# Fitting a minibinder to a CinA domain

The starting design is a 63-residue minibinder that pairs its first strand with a strand of the target, the C-terminal domain of CinA type S from Klebsiella pneumoniae. Its second strand lies against one target helix, and its own helix rests among several others.

Target sequence: MTDSELMQLSEKIGRALKARGATVTTAESCTGGWIAKAITDIAGSSAWFERGFVTYSNEAKSQMIGVSEATLRDNGAVSEPVVVEMAIGALRAARADYAISVAASPGRMAAASKSRSARYGSASPA

Starting design: MRDVEEAIAVIAVRNSNTITVLQVEIDEDGEPRLSPVGGDRVRDEFDEEDVEILEALAYLAFR

All structures here, and every gain, loss or tie, come from computation rather than experiment. Swaps always name binder residues, and each variant is compared with the working design, the best so far.

## 1. A9F + A12L

On the first strand, A9 grazes target V83, S101 and V102, while A12 touches target A87 and pairs backbones with A99. Is this variant predicted to be a stronger binder or a weaker one?

Result: A much weaker one. F9 meets target V102, and L12 reaches I88 and L91. Despite the added contacts, either larger side chain may crowd the paired strands.

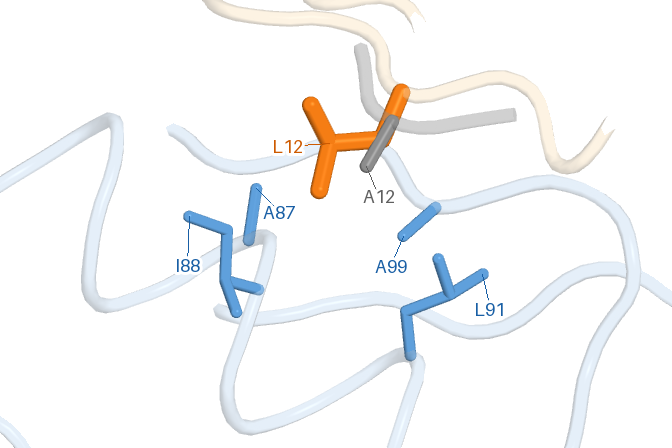
A12L beside target A87, I88, L91 and A99, with the old side chain gray, the new one orange and target residues blue. The close-ups each come from a single predicted structure, whose polar contacts are dashed; the text counts only contacts that most of the models share.

## 2. D47E + L57D

Loop residue D47 forms a salt bridge with target R20, and helix residue L57 nestles against target I13, V24 and I100. Are these swaps likely to reinforce the interaction?

Result: No, they likely undermine it severely. The bridge disappears, D57 keeps only target I100, and the binder shifts. Burying a charge among hydrophobic residues probably compounds the lost bridge.

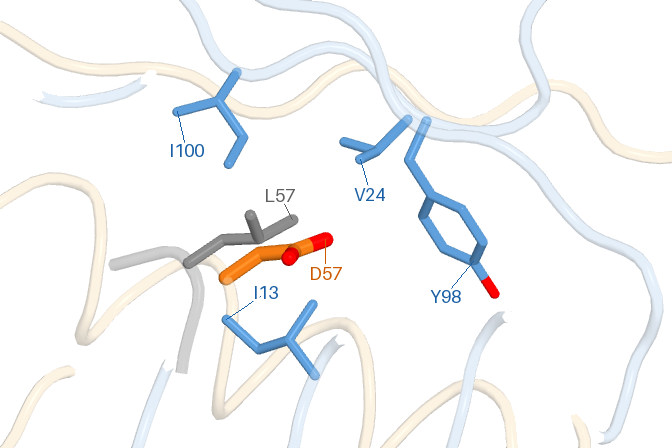
L57D with target I13, V24, Y98 and I100.

## 3. A12E + Y59S

A12 faces target A87, and the helix's Y59 leans on target M1 and L9. Is predicted binding diminished?

Result: Yes, sharply. S59 loses target M1. E12 reaches target I88 and L91 and hydrogen-bonds to the I88 backbone, but this snug, nonpolar site probably suits neither its size nor its charge.

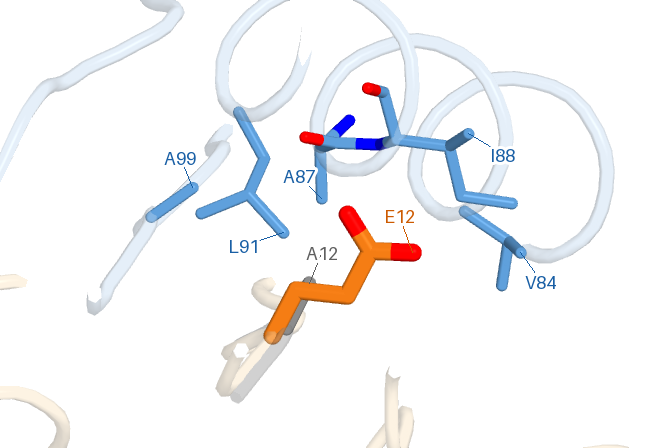
A12E with target V84, A87, I88, L91 and A99.

## 4. A9V + A12G

A9 skims target V102, and A12 rests against target A87. Should we expect a stronger binder or a weaker one?

Result: Neither; predicted binding is equivalent. V9 contacts target V102, while G12 gives up A87 but keeps its backbone pairing. Position 12 appears to tolerate shrinking better than growing.

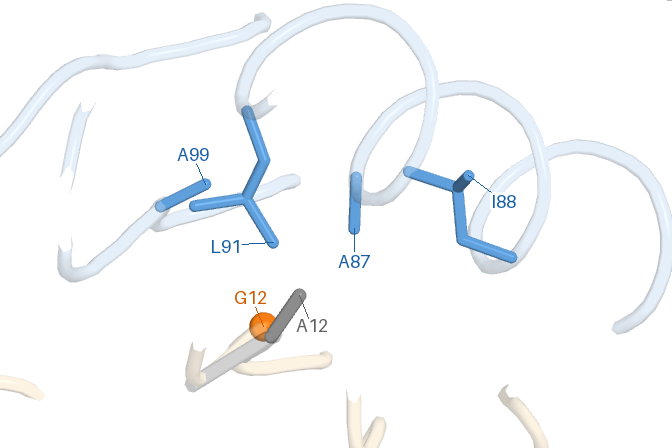
A12G with target A87, I88, L91 and A99.

## 5. I11K + D47F

The first strand's I11 touches target I100, and D47 pairs with target R20. Is the interaction likely to be reinforced?

Result: No, it is likely much weakened. K11 turns to target Y98, F47 has no lasting partner, and the binder shifts, with I8 losing its backbone pairing. Both the added charge and the missing bridge could contribute.

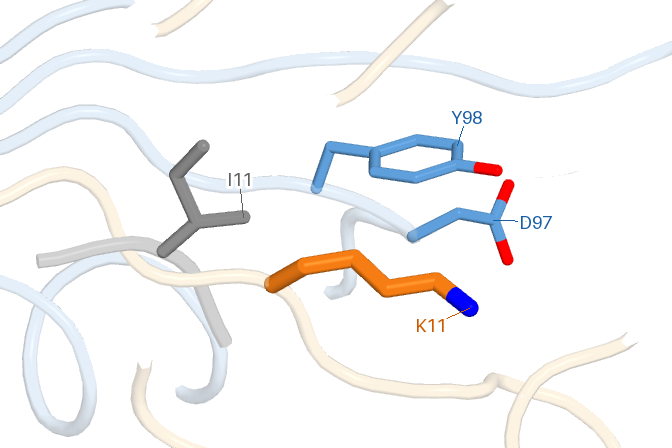
I11K with target D97 and Y98, the old binder overlaid on the new pose.

## 6. R14I + A61V

R14, on the first strand, touches and pairs backbones with target D97. The helix's A61 meets target I100. Does modelled binding diminish?

Result: No, it is undiminished. I14 keeps the pairing and adds target L91, while V61 moves to target V102. Both sites seem to accept a branched hydrophobic residue.

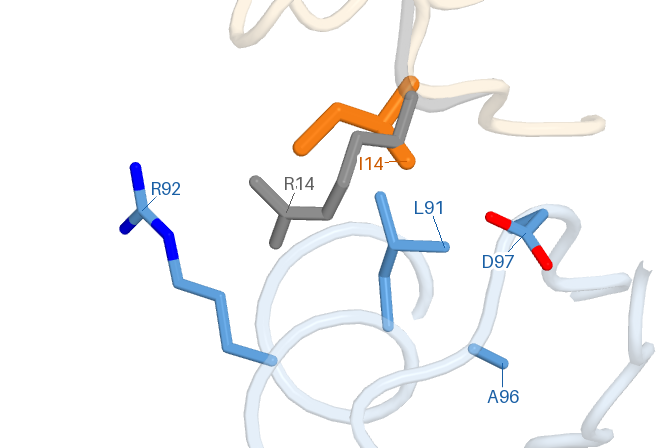
R14I with target L91, R92, A96 and D97.

## 7. V10I + R63Q

V10 sits against target V83, V84 and A87 and hydrogen-bonds to S101. The terminal R63 touches target L6 and W34. Is the prediction stronger binding or weaker?

Result: Neither. I10 keeps the same partners, as suits a conservative swap. Q63 trades target L6 for M1, including a hydrogen bond to its backbone.

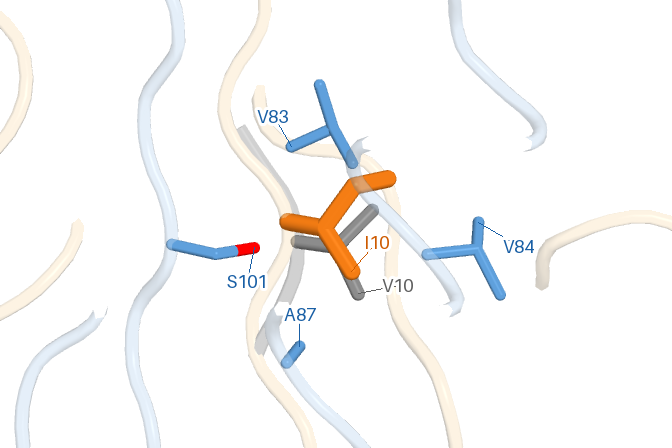
V10I with target V83, V84, A87 and S101.

## 8. E6F + A56F

E6 pairs backbones with target S105, and the helix's A56 touches target L9 and I13. Are two aromatic rings likely to reinforce the interaction?

Result: No, they likely leave it as is. F6 adds target V78 and F56 adds target K12, but binder residues I11, E52 and Y59 lose contacts, perhaps offsetting the gains.

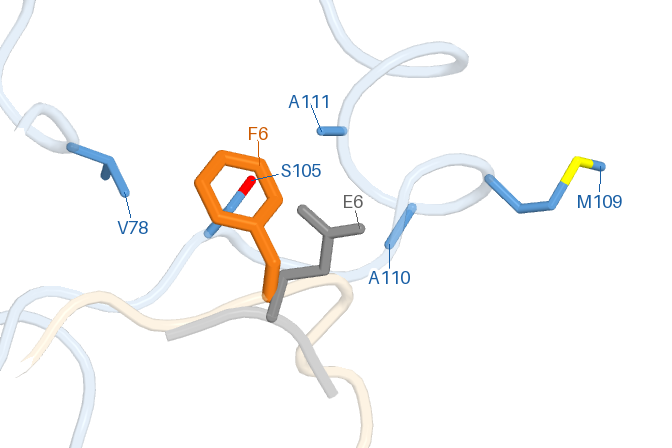
E6F with target V78, S105, M109, A110 and A111.

## 9. V13A + D47Y

The first strand's V13 lies against target Y98, and D47 bridges to target R20. Is binding expected to diminish?

Result: Yes. A13 still touches target Y98, but Y47 finds no stable contact. Glutamate, phenylalanine and tyrosine at 47 all lose the bridge and accompany a predicted decline, suggesting that aspartate's length and charge both matter.

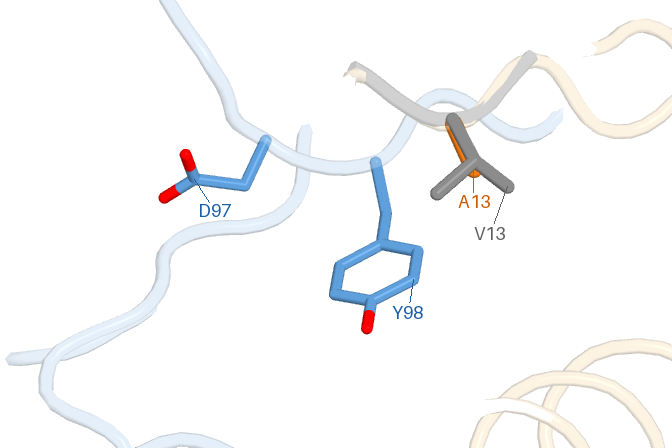
V13A with target D97 and Y98.

## 10. V10I + Q23R

V10 contacts target V83, V84 and A87, while Q23, on the second strand, brushes target E80. Is this a stronger or a weaker binder in the model?

Result: A stronger one, and it becomes the working design. I10 keeps its partners, R23 forms a salt bridge with target E80, and binder R14 gains one with target D97. Since V10I appeared in a neutral variant, R23's complementary charge is the likelier cause.

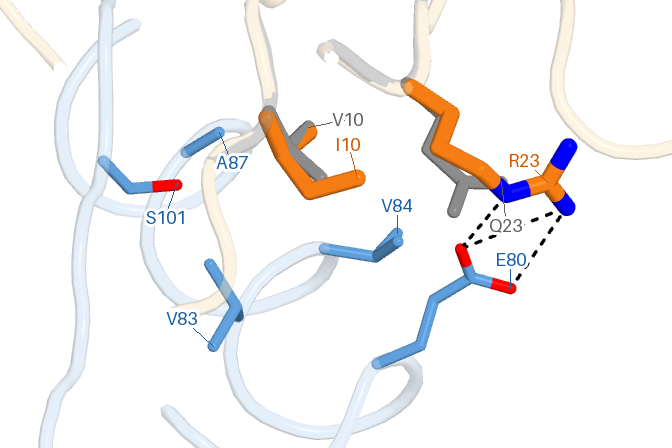
V10I + Q23R with target E80, V83, V84, A87 and S101.

## 11. V37T + E52Q

Loop residue V37 now lightly touches target E80 and V84, and the helix's E52 rests against target K12. Is reinforcement likely?

Result: No, the interaction is likely unchanged. T37 only grazes target E80, Q52 lets go of target K12, and binder R14 loses its salt bridge. These contacts appear dispensable.

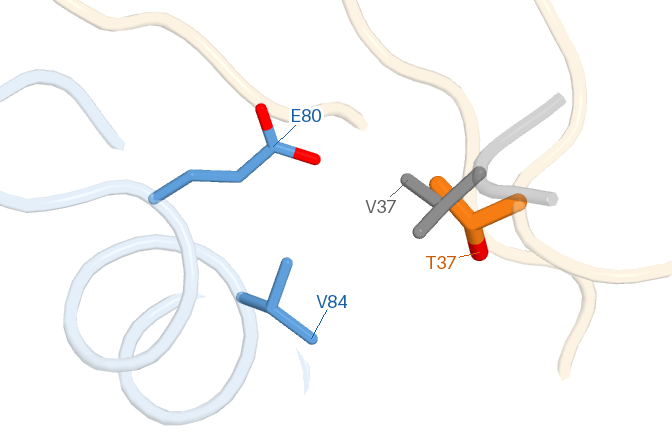
V37T with target E80 and V84.

## 12. T18R + Y59R

T18, on the second strand, has no consistent target partner, while Y59 covers target M1 and L9. Is computed binding diminished?

Result: No, it holds level. R18 stays clear of the target, and R59 retains target L9, probably through its long nonpolar stem.

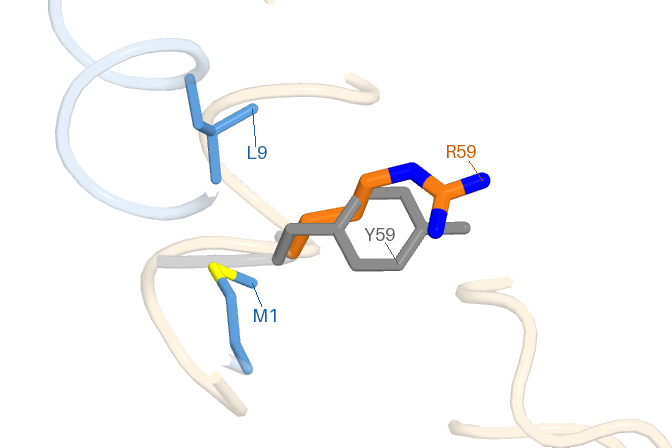
Y59R with target M1 and L9.

## 13. E49I + L60N

On the helix, E49 now bridges to target R20, and L60 tucks among target L9, I13, I35 and I39. Is a stronger or a weaker binder predicted?

Result: A weaker one. I49 loses the bridge, and N60 makes only glancing contacts. A short polar amide probably fills the hydrophobic pocket poorly, though either swap could contribute.

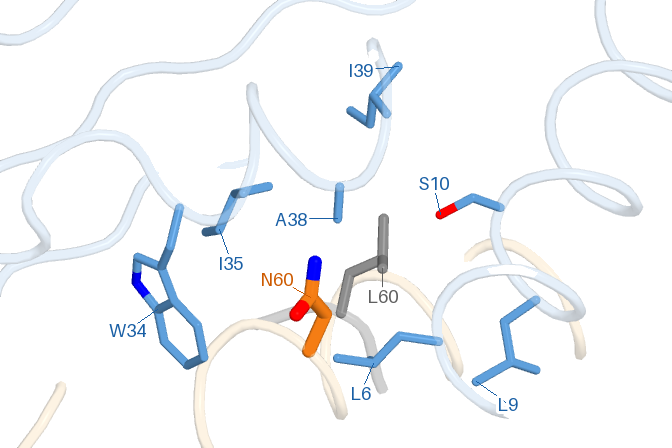
L60N with target L6, L9, S10, W34, I35, A38 and I39.

## 14. V37A + L60Q

V37 skims target E80 and V84, and L60 occupies the pocket by target I13 and I35. Is the interaction likely to be reinforced?

Result: No, likely undermined. A37 merely brushes target E80, as the tolerated threonine did. Q60 hydrogen-bonds to target S10, which apparently cannot repay the lost hydrophobic packing.

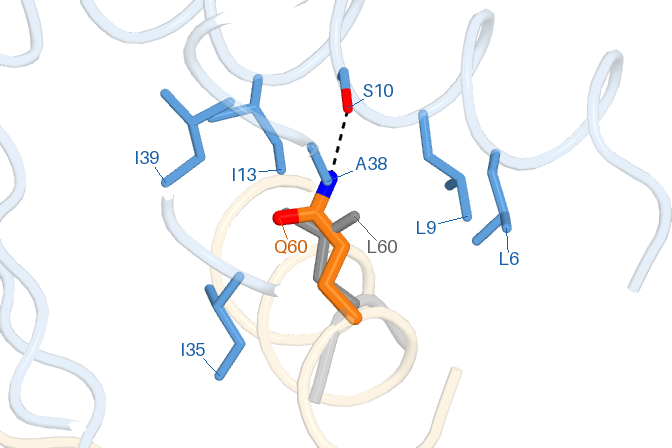
L60Q with target L6, L9, S10, I13, I35, A38 and I39.

## 15. E49R + A61I

E49 pairs with target R20, and A61 touches target I100. Does predicted binding diminish?

Result: No, it is about the same. R49 touches target R20 without a salt bridge, and I61 stays against target I100. The bridge from 49 thus seems optional, pointing to L60N as the costlier swap in variant 13.

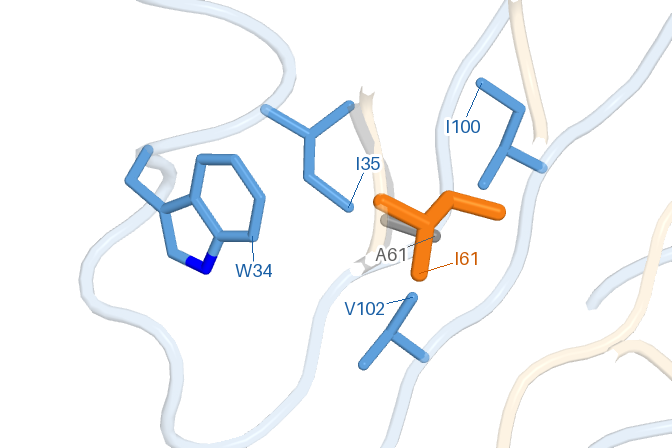
A61I with target W34, I35, I100 and V102.

## 16. A7L + R63Q

The first strand's A7 meets target A104, and R63 now touches target M1, L6 and W34. Is the expected binding stronger or weaker?

Result: Stronger, and this becomes the working design. L7 spans target V102 and A104, while Q63 only grazes target L6 and W34. R63Q appeared earlier without a net gain, so the wider hydrophobic contact at 7 is the likelier explanation.

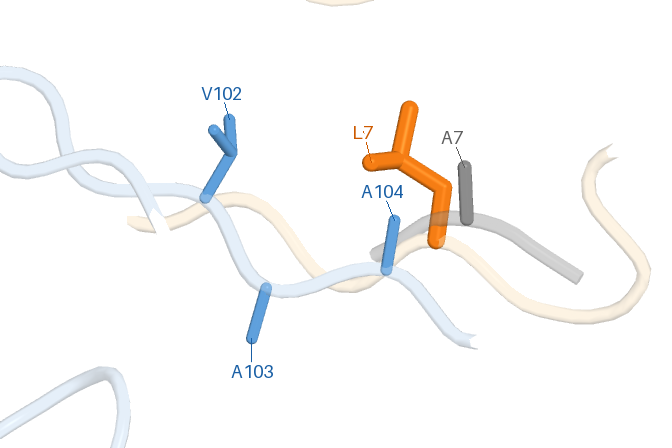
A7L with target V102, A103 and A104.

## 17. E6G + T20E

E6 pairs backbones with target S105, while T20, on the second strand, has no regular target contact. Is the interaction likely to be reinforced?

Result: No, likely undermined. G6 loses the pairing, and E20 finds no partner. Phenylalanine preserved that pairing, so glycine's flexibility may fray the strand, although an effect of E20 cannot be excluded.

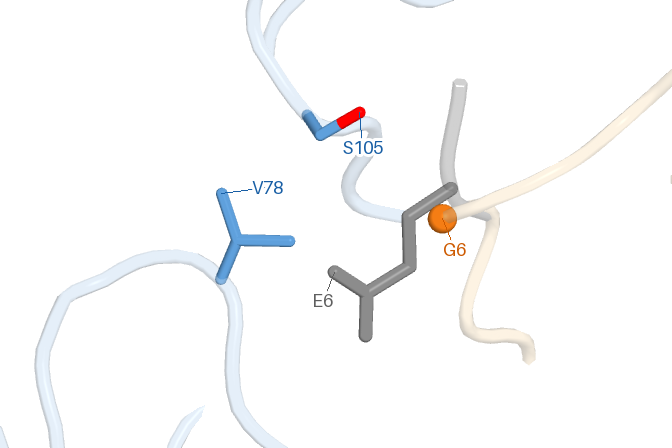
E6G with target V78 and S105.

## What this target wants

The best design is variant 16, carrying A7L + V10I + Q23R + R63Q. It is predicted to bind better than the start, with a confidently modelled interface.

Final design: MRDVEELIAIIAVRNSNTITVLRVEIDEDGEPRLSPVGGDRVRDEFDEEDVEILEALAYLAFQ

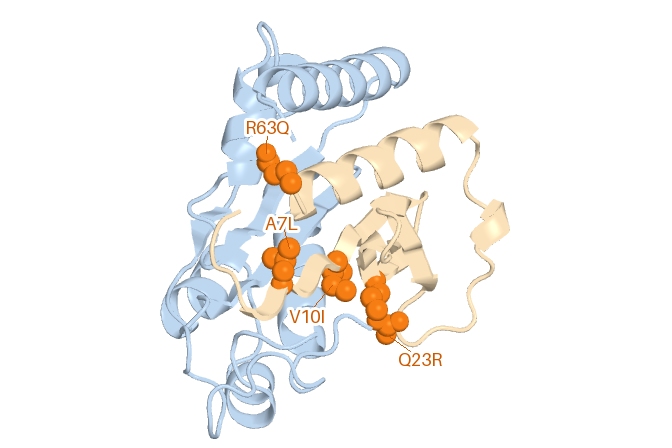
The final complex, with the target pale blue, the binder pale orange and side chains that differ from the start as orange spheres.

The predictions favor a first strand that pairs with the target backbone from D97 to S105. They favor leucine at binder position 7 over target V102 and A104, valine or isoleucine at 10, a small residue at 12, and retaining the hydrophobic I8 and I11. On the binder's helix, L57 and L60 appear to anchor the hydrophobic face. Around these, the preferred charges are arginine at 23 for target E80 and aspartate at 47 for target R20.

The predictions argue against bulk at 12, charge at 11 or 57, polar residues at 60, glycine at 6 and replacing D47. Because every variant pairs two swaps, these individual preferences remain inferences.